# Reshaping an antibody Fv against a potato multicystatin domain

The target is a cystatin domain of multicystatin from potato (*Solanum tuberosum*); cystatins are inhibitors of cysteine proteases. The binder is an antibody Fv, a paired VH and VL. Everything here, structures and binding effects alike, was computed: none of these proteins was made or tested.

Target: KTGGIINVPNPNSPEFQDLARFAVQDYNNTQNAHLEFVENLNVKEQLVSGMMYYITLAATDAGNKKEYEAKIWVKEWEDFKKVIDFKLVGNDSAK

Starting design: VH: EVQLVESGPALVKPTQTLTLTCSFSGFSLNTVRILVSWIRQPPGKALEWLALILVGEGQNYITYSSSLKTRLTISKDTSKSQVVLTMTNMDPVDTATYYCARRVLTPLKRFLKFDLWGRGTLVTVSS VL: QPVLTQPPSASGTPGQRVTISCSGSSSNIGRYSVSWYQQVPGTAPKLLIYGNDKRPSGVPDRFSGSKSATSASLAISGLQSEDEADYYCAASDGDDELDVVFGGGTKLTVL

Backbone model:
């Protein structure tokens, strides 16, 4: 059972930047990578048991700025966060 | 500002189905998740939460109290700014004031709060 | 029988400090934050405390809340005659954070 996906205002609020950094750190640890977070481009949310966040973010990879999409499951009452998916989207010129 | 107003019959006979409407006004549905809940209170007794529904466009997100879920149906009509509760097989013990109340889910916040309540509507179940 | 247990009544004189307890379990107060509601007879409930200890705008600072383990407490300092009302605690319960339970309510009398 899930709600619809909607855009969240202020995707670069400190709280969303921290969530994005969490996802980048998780990716770096699991893939032995060295991405450096730059900024969020968009945040969407979906009501689940807790909240599912879909973050489009920019990060540098060896000095090259790239776009990624992170899917993070958050249950605030448990201080629980889990990166469900993290992938390079790689098509910044389409905008 | 958001305002909630309950409407429905004041008197229902046993076994009949109750239909209650919560009419709401105000804006900001596109950027703030709002849940509308129904809560009832028998005369002189405690508050009892019944159901909630996510208001706004998109798929329904609905939860019912476990003890009453077989008797309850909640729905919304976003174009009319209304939430509707249906409760089947009414019994005199269901006599209560029925409230609708707003719960706002802000991003990354985990607080239970019903910050806006309707005035309530008394439903008496009697033959 | 309400899931959250409150004393059925409490009393105090003007100026005193009164506390109202709310006893729950690991499935509700032990997992989720508590909110409190004031209900003056004949009116709808009004939000008084949320997030265990936070006051919404317009609620006097003589109202305070706290939580420890599976219990919560509402404190009213500087008791006033207008505080005479019913008080309810509430929390989420079980696996779905959106499922809600209320306490049985406490009738506060100001002497």
């Amino acid at each position: 059972k899930t709600g619809g996906i909607i855009n969240v205002p202020n995707p670069n609020s400190p709280e969303f930047q921290d969530l994005a950094r969490f996802a980048v750190q998780d990716y770096n640890n699991t893939q032995n990578a060295h991405l450096e977070f730059v900024e969020n481009l968009n945040v969407k949310e979906q009501l689940v048991s807790g909240m599912m966040y879909y973050i489009t973010l920019a990060a540098t990879d060896a000095g090259n700025k790239k776009e990624y999409e992170a899917k993070i499951w958050v249950k605030e009452w448990e201080d629980f966060k889990k990166v469900i998916d993290f992938k390079l989207v790689g098509n910044d010129s389409a905008k | 500002e958001v305002q909630l107003v309950e409407s429905g019959p004041a008197l229902v006979k046993p076994t009949q189905t109750l239909t209650l409407t919560c009419s709401f006004s105000g804006f900001s549905l596109n950027t703030v998740r709002i849940l509308v809940s129904w809560i009832r209170q028998p005369p002189g007794k405690a508050l009892e939460w019944l159901a909630l529904i996510l208001v706004g466009e998109g798929q329904n997100y609905i939860t019912y109290s476990s003890s009453l879920k077989t008797r309850l149906t909640i729905s919304k009509d976003t174009s009319k700014s209304q939430v509707v509760l249906t409760m089947t097989n009414m019994d005199p013990v269901d006599t209560a004031t029925y409230y609708c109340a707003r719960r706002v889910l802000t991003p990354l916040k985990r607080f239970l709060k019903f910050d806006l309540w309707g005035r309530g509507t008394l439903v008496t179940v009697s033959s | 029988q309400p899931v959250l247990t409150q004393p059925p009544s409490a009393s105090g004189t003007p100026g005193q400090r009164v506390t109202i307890s709310c006893s729950g379990s690991s499935s509700n107060i032990g997992r989720y934050s508590v909110s409190w509601y004031q209900q003056v007879p004949g009116t709808a409930p009004k939000l008084l405390i949320y997030g265990n200890d936070k006051r919404p705008s317009g609620v006097p600072d003589r109202f305070s809340g706290s939580k420890s383990a599976t219990s919560a407490s509402l404190a009213i300092s500087g008791l006033q005659s207008e505080d005479e009302a019913d008080y309810y605690c509430a929390a989420s319960d079980g696996d779905d954070e959106l499922d809600v339970v209320f306490g049985g309510g406490t009738k506060l009398t100001v002497l």

Residues are numbered sequentially along each chain, not by an antibody scheme.

In the starting model, VH covered the target's N-terminal stretch and neighboring strands. R33 in CDR-H1 formed a salt bridge with target E45, and Y61 in CDR-H2 lay against target K1, T2 and L47. In CDR-H3, L105 met target L47, while L108 sat against target E15, F16 and Y53. VL reached a target helix, where R31 paired with target E78 and Y32 touched target W77.

Each step below changed one or two residues of the current parent. A variant became the new parent only if it was predicted to bind better.

## Step 1: VH Y61L / VL R31L

The first step combined Y61L in CDR-H2 with R31L in CDR-L1. Y61 had packed against target K1, T2 and L47, and R31 had formed a salt bridge with target E78. The pair was predicted to be strongly deleterious, so the parent stayed. Neither leucine could be placed reliably. Uncharged leucine cannot pair with target E78, which may have contributed, but the two effects cannot be separated.

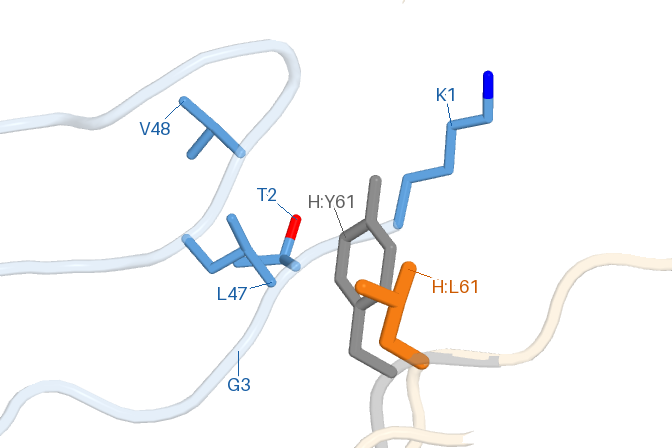
VH Y61L near target K1, T2, G3, L47 and V48, with the old side chain in gray, the new one in orange and the target in blue. In every panel, a dashed line is a polar contact in that particular model; some don't hold up in repeat predictions, and the text doesn't count them.

## Step 2: VH L108S

L108, in CDR-H3, packed against target E15, F16 and Y53, and its backbone hydrogen-bonded to Y53. The mutation put serine there. The calculation strongly disfavored it, and the parent was kept. The serine's position was too uncertain to read contacts from, but a small polar side chain probably gave up hydrophobic contact with target F16 and Y53.

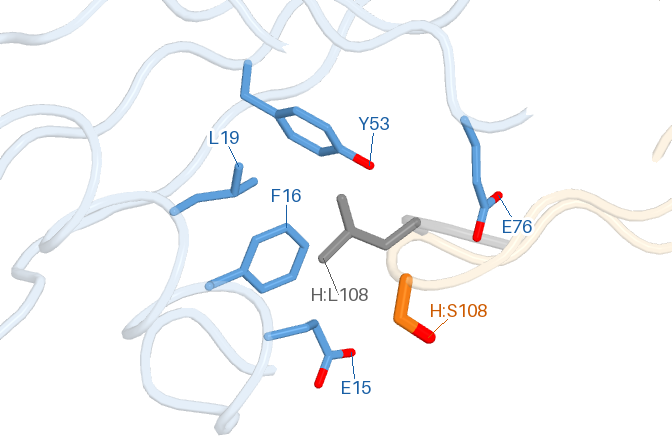
VH L108S near target E15, F16, L19, Y53 and E76.

## Step 3: VH L108I / VH K109Y

Here L108 became isoleucine and its neighbor K109 became tyrosine. L108 had the contacts just described; K109 made only marginal contact with target E76. Together the mutations were predicted to be deleterious, and the parent did not change. With neither new residue confidently placed, the contacts offer no explanation. Isoleucine is as greasy as leucine, so hydrophobicity alone does not account for the result, and K109Y may share the blame.

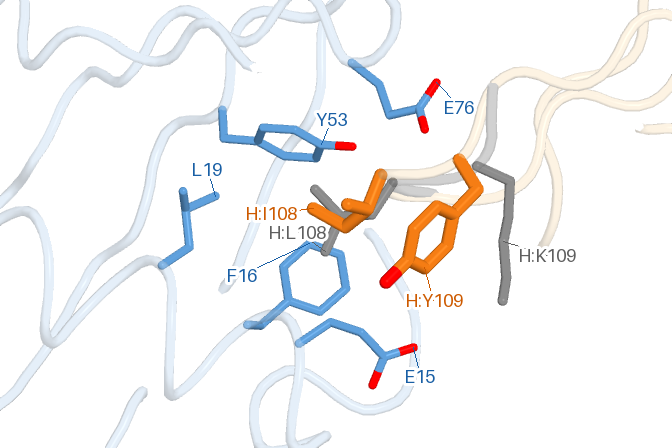
VH L108I and K109Y near target E15, F16, L19, Y53 and E76.

## Step 4: VH Y61Q / VL Y32D

This step replaced two tyrosines: Y61 in CDR-H2, against target K1, T2 and L47, and Y32 in CDR-L1, against target W77. The double mutant was disfavored by the calculation, leaving the parent in place. Neither replacement had a dependable modelled position. Both swaps removed an aromatic ring in favor of a polar or charged group, a plausible cause, though the shares remain unknown.

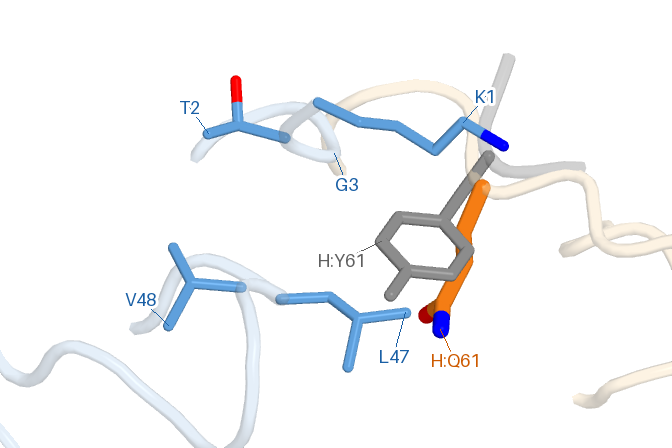
VH Y61Q, laid onto the earlier design's pose, near target K1, T2, G3, L47 and V48.

## Step 5: VH L54E

L54, in CDR-H2, only grazed target G3 and L47. The mutation exchanged it for glutamate. This was predicted to be beneficial, and L54E was carried into the new parent. The E54 side chain packed against target G3 and hydrogen-bonded to the backbone of target G4, while VH R33 additionally packed on target L47. The new hydrogen bond, which leucine's side chain cannot make, is the likeliest reason.

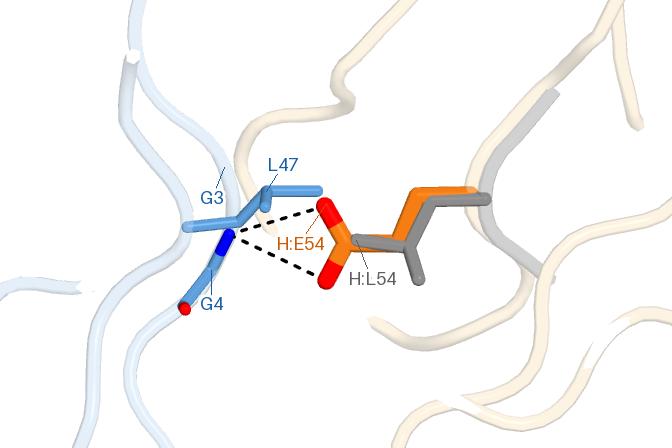
VH L54E near target G3, G4 and L47.

## Step 6: VH R33H / VH Y61W

Two more VH positions changed together. R33, in CDR-H1, made a salt bridge with target E45, side-chain hydrogen bonds to the backbones of target G4 and E45, and packed on target I6, Q46 and L47. Y61 lay on target K1, T2, L47 and V48. The calculation favored the pair, and both mutations joined the parent.

H33 lost the salt bridge but kept a hydrogen bond to the backbone of target E45 and packed on target I6, E45 and M51. W61 touched the same four residues as Y61. Elsewhere, VH T31 gained contact with target P9 and VH P107 with target E45. Tryptophan's larger aromatic surface may have helped, but the gain cannot be assigned to either mutation.

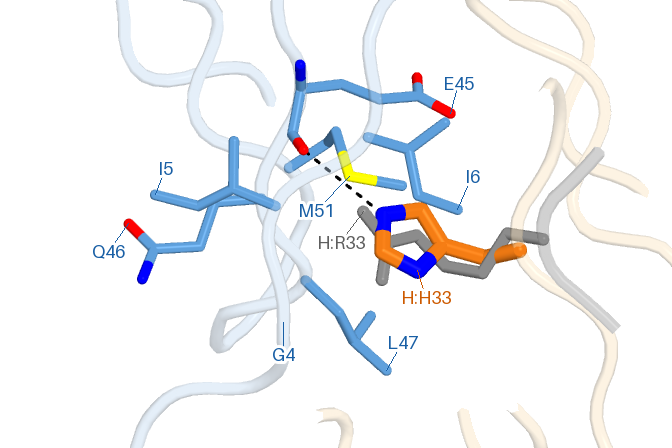
VH R33H near target G4, I5, I6, E45, Q46, L47 and M51.

## Step 7: VH E54Y

The glutamate at position 54 now hydrogen-bonded to the backbone of target G4 and packed on target L47. Tyrosine took its place. The change was predicted to be deleterious, so E54 stayed. Y54 packed on target G3 and L47 but lacked the side-chain hydrogen bond to G4, probably the main cost. A backbone-to-backbone bond between VH E57 and G4 did not make up for it in the prediction.

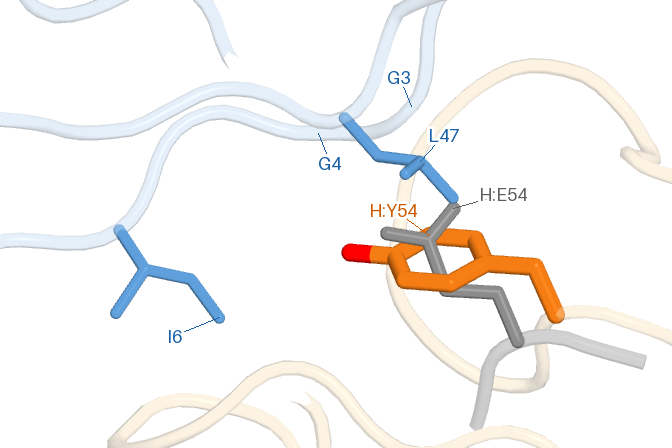
VH E54Y near target G3, G4, I6 and L47.

## Step 8: VH Q59S

Q59, also in CDR-H2, packed on target G4 and I6. The mutation shortened it to serine. The prediction was neutral, and the parent was retained. S59 only skimmed target G3 and G4, so the lost packing seems to have counted for little in the calculation.

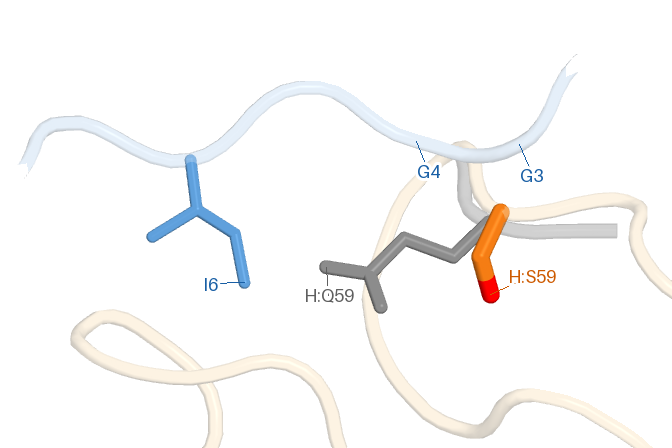
VH Q59S near target G3, G4 and I6.

## Step 9: VH G58R / VH W61Q

In CDR-H2, G58, which barely met target G4, became arginine, and W61, packed on target K1, T2, L47 and V48, became glutamine. The calculation strongly disfavored the combination, and the parent stood. R58 added no real contact, and Q61 kept only target L47. Also gone were the E54 hydrogen bond to target G4 and the backbone hydrogen bond from VH I62 to target K1. Losing the aromatic surface of W61 probably hurt, but G58R may have contributed.

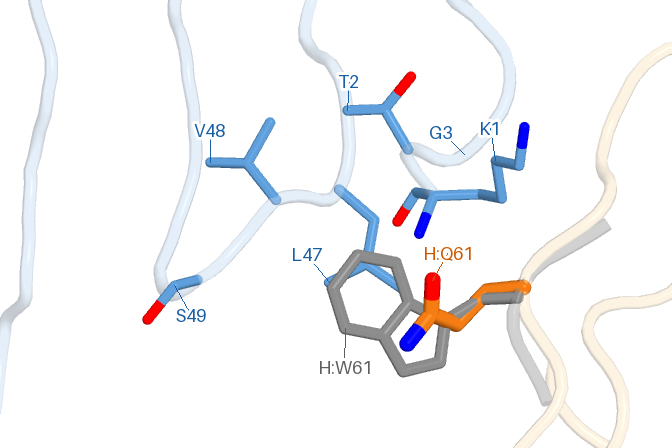
VH W61Q near target K1, T2, G3, L47, V48 and S49.

## Step 10: VH R110I

R110, in CDR-H3, packed on target G50 and W77. Its side chain hydrogen-bonded to the backbone of G50, and its own backbone did so to target E76. Isoleucine replaced it. This was predicted to be deleterious, and R110 was kept. I110 packed on target G50 and M51 but lost W77 and both hydrogen bonds. VL E97 picked up a hydrogen bond to the G50 backbone, evidently too little to compensate for contacts such as the one with W77.

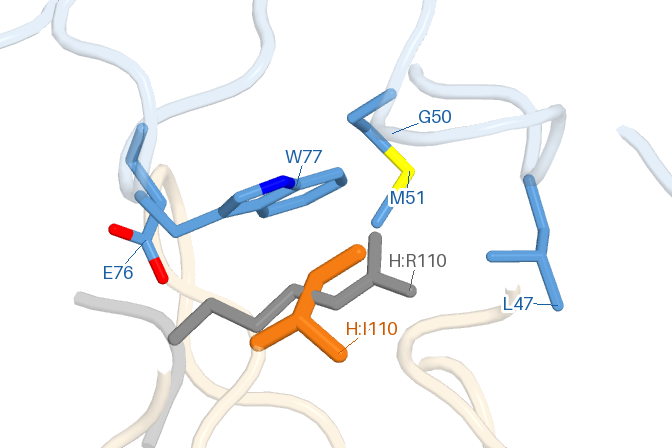
VH R110I near target L47, G50, M51, E76 and W77.

## Step 11: VH L108R

L108 still packed on target E15, F16 and Y53, with its backbone bonded to Y53. The mutation introduced arginine. It was predicted to be strongly deleterious, and the parent was unchanged. R108 formed a salt bridge with target E76 but kept only E15 of the old contacts. VL R31 also lost its salt bridge with target E78. One new charge pair probably could not repay the hydrophobic contact lost at F16 and Y53.

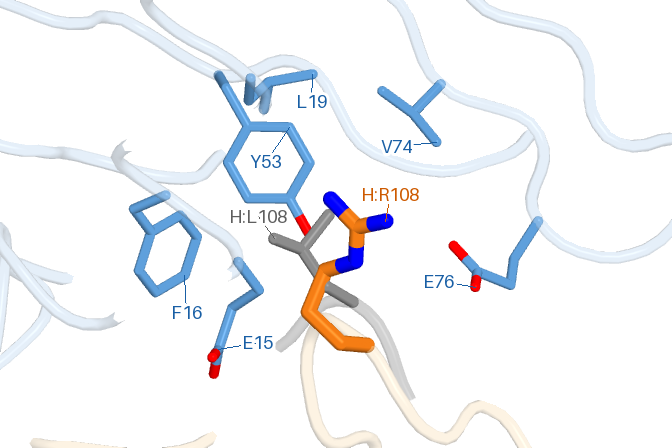
VH L108R near target E15, F16, L19, Y53, V74 and E76.

## Step 12: VH L105K / VH L108F

Two CDR-H3 leucines changed: L105, packed on target L47 and M51, to lysine, and L108, on target E15, F16 and Y53, to phenylalanine. The calculation strongly disfavored the pair, and the parent remained. Neither new side chain had a reliable pose. Putting a charge beside nonpolar L47 and M51 is a likely problem, but the effect of L108F cannot be separated.

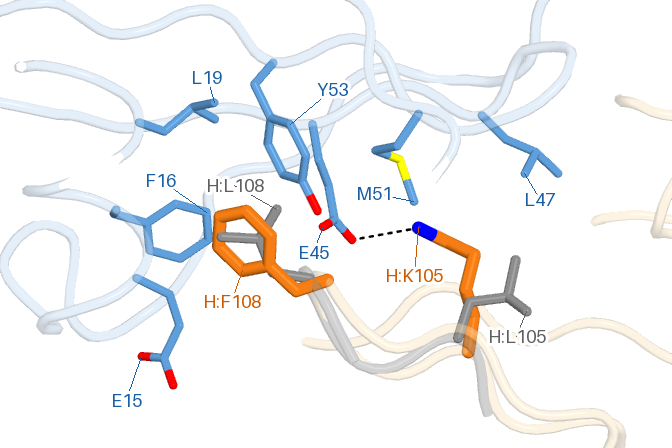
VH L105K and L108F near target E15, F16, L19, E45, L47, M51 and Y53.

## Step 13: VH L105G

This step took L105 alone, with its packing on target L47 and M51, and made it glycine. The prediction was strongly deleterious, and L105 stayed. G105 held no lasting contact with the target, and R110 lost its side-chain hydrogen bond to the G50 backbone. Glycine has no side chain to cover L47 and M51, the simplest explanation.

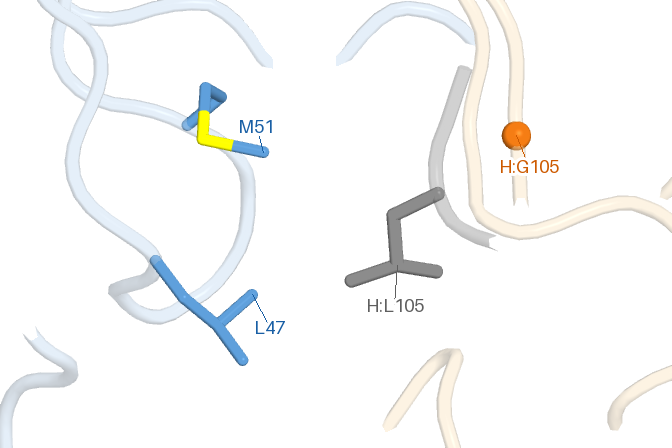
VH L105G near target L47 and M51.

## Step 14: VH L108K

Position 108 was changed again, from leucine with its contacts to target E15, F16 and Y53, to lysine. The mutation was strongly disfavored by the calculation, and the parent held. K108 packed only on target E15, and the VL R31 salt bridge with target E78 disappeared too. As with arginine, a charged side chain probably suits the surface of F16 and Y53 poorly.

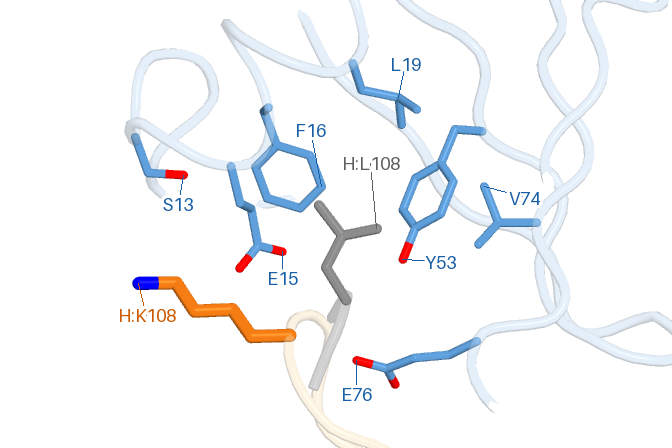
VH L108K near target S13, E15, F16, L19, Y53, V74 and E76.

## Step 15: VH L29D / VL E97A

L29, in CDR-H1, scarcely met target I6, and E97, in CDR-L3, packed on target W77. They became aspartate and alanine. Together they were predicted to be deleterious, so neither was adopted. D29 had no stable contact, while A97 still packed on W77. These small differences do not explain the result, nor show which mutation mattered.

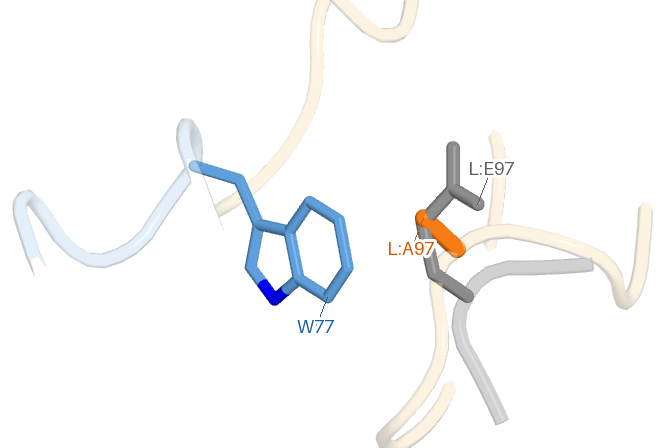
VL E97A near target W77.

## Step 16: VH W61E

W61, packed on target K1, T2, L47 and V48, was replaced by glutamate alone. The change was predicted to be strongly deleterious, and W61 stayed. E61 gained a salt bridge with target K1 but lost T2 and V48, and the I62 backbone hydrogen bond to K1 vanished. The charge pair probably did not offset the lost aromatic surface.

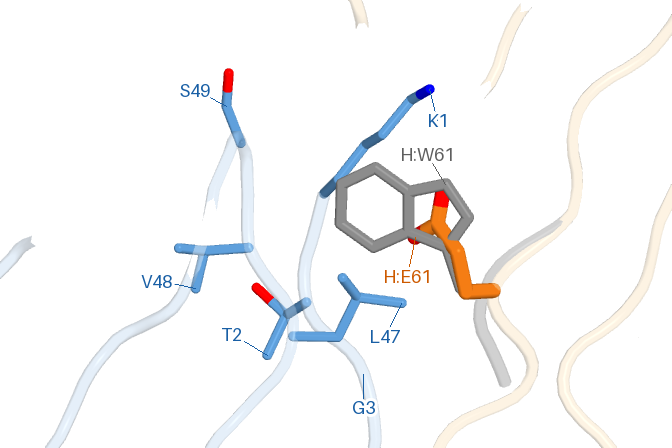
VH W61E near target K1, T2, G3, L47, V48 and S49.

## Step 17: VH R110K

R110, with its contacts to target G50, W77 and E76, became lysine, preserving the positive charge. The calculation disfavored it, and the parent was kept. K110 hydrogen-bonded to the backbones of target V48 and G50 but lost packing on W77 and the backbone bond to E76. Charge alone was apparently not enough; the missing W77 contact, also lost with isoleucine, is a plausible reason.

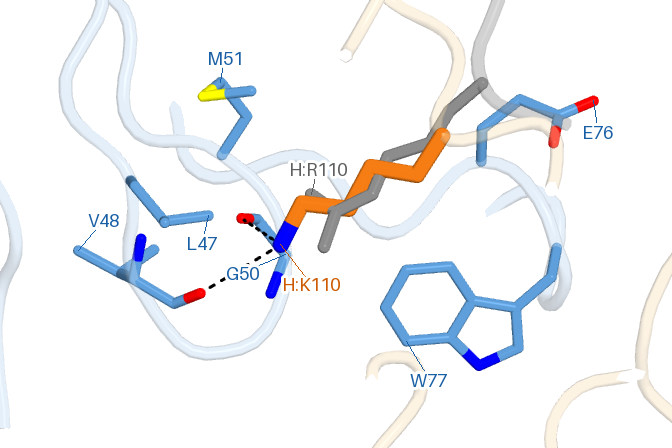
VH R110K near target L47, V48, G50, M51, E76 and W77.

## The final design

The best design was the parent set at Step 6, carrying VH L54E, R33H and Y61W. It was predicted to bind far better than the starting design, with moderate confidence in its modelled interface.

Final design: VH: EVQLVESGPALVKPTQTLTLTCSFSGFSLNTVHILVSWIRQPPGKALEWLALIEVGEGQNWITYSSSLKTRLTISKDTSKSQVVLTMTNMDPVDTATYYCARRVLTPLKRFLKFDLWGRGTLVTVSS VL: QPVLTQPPSASGTPGQRVTISCSGSSSNIGRYSVSWYQQVPGTAPKLLIYGNDKRPSGVPDRFSGSKSATSASLAISGLQSEDEADYYCAASDGDDELDVVFGGGTKLTVL

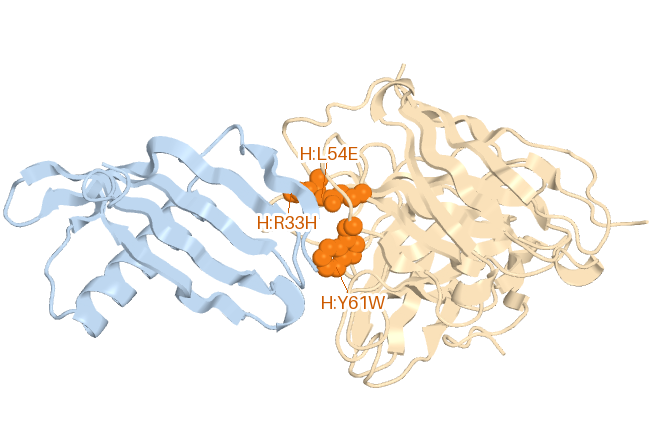
The whole final complex, with the target in pale blue, the binder in pale orange and the side chains that differ from the start as orange spheres.

## What this target wants from a binder

The predictions favor a hydrophobic core in CDR-H3. Position 105 needs a nonpolar side chain over target L47 and M51; glycine alone was costly there. Position 108 favors leucine against target F16 and Y53. Serine, lysine and arginine each scored much worse, while isoleucine and phenylalanine were tried only alongside other mutations and remain less certain.

At VH 61, the predictions favor a large aromatic residue across target K1, T2, L47 and V48. Glutamate was poor even with a salt bridge to K1. Tryptophan arrived together with R33H, so its advantage over tyrosine is unproven, as is that of histidine over arginine at position 33.

VH 54 favors a side chain that can hydrogen-bond to the backbone of target G4: glutamate outscored both leucine and tyrosine. VH 110 favors arginine, which combines contact with target W77 and hydrogen bonding around G50 and E76. VH 59 appears tolerant, at least of serine.

On VL, R31 opposite target E78 and Y32 against target W77 look worth keeping, though each was tested only in combination. Above all, the predictions advise against trading hydrophobic contact for a single new charge pair.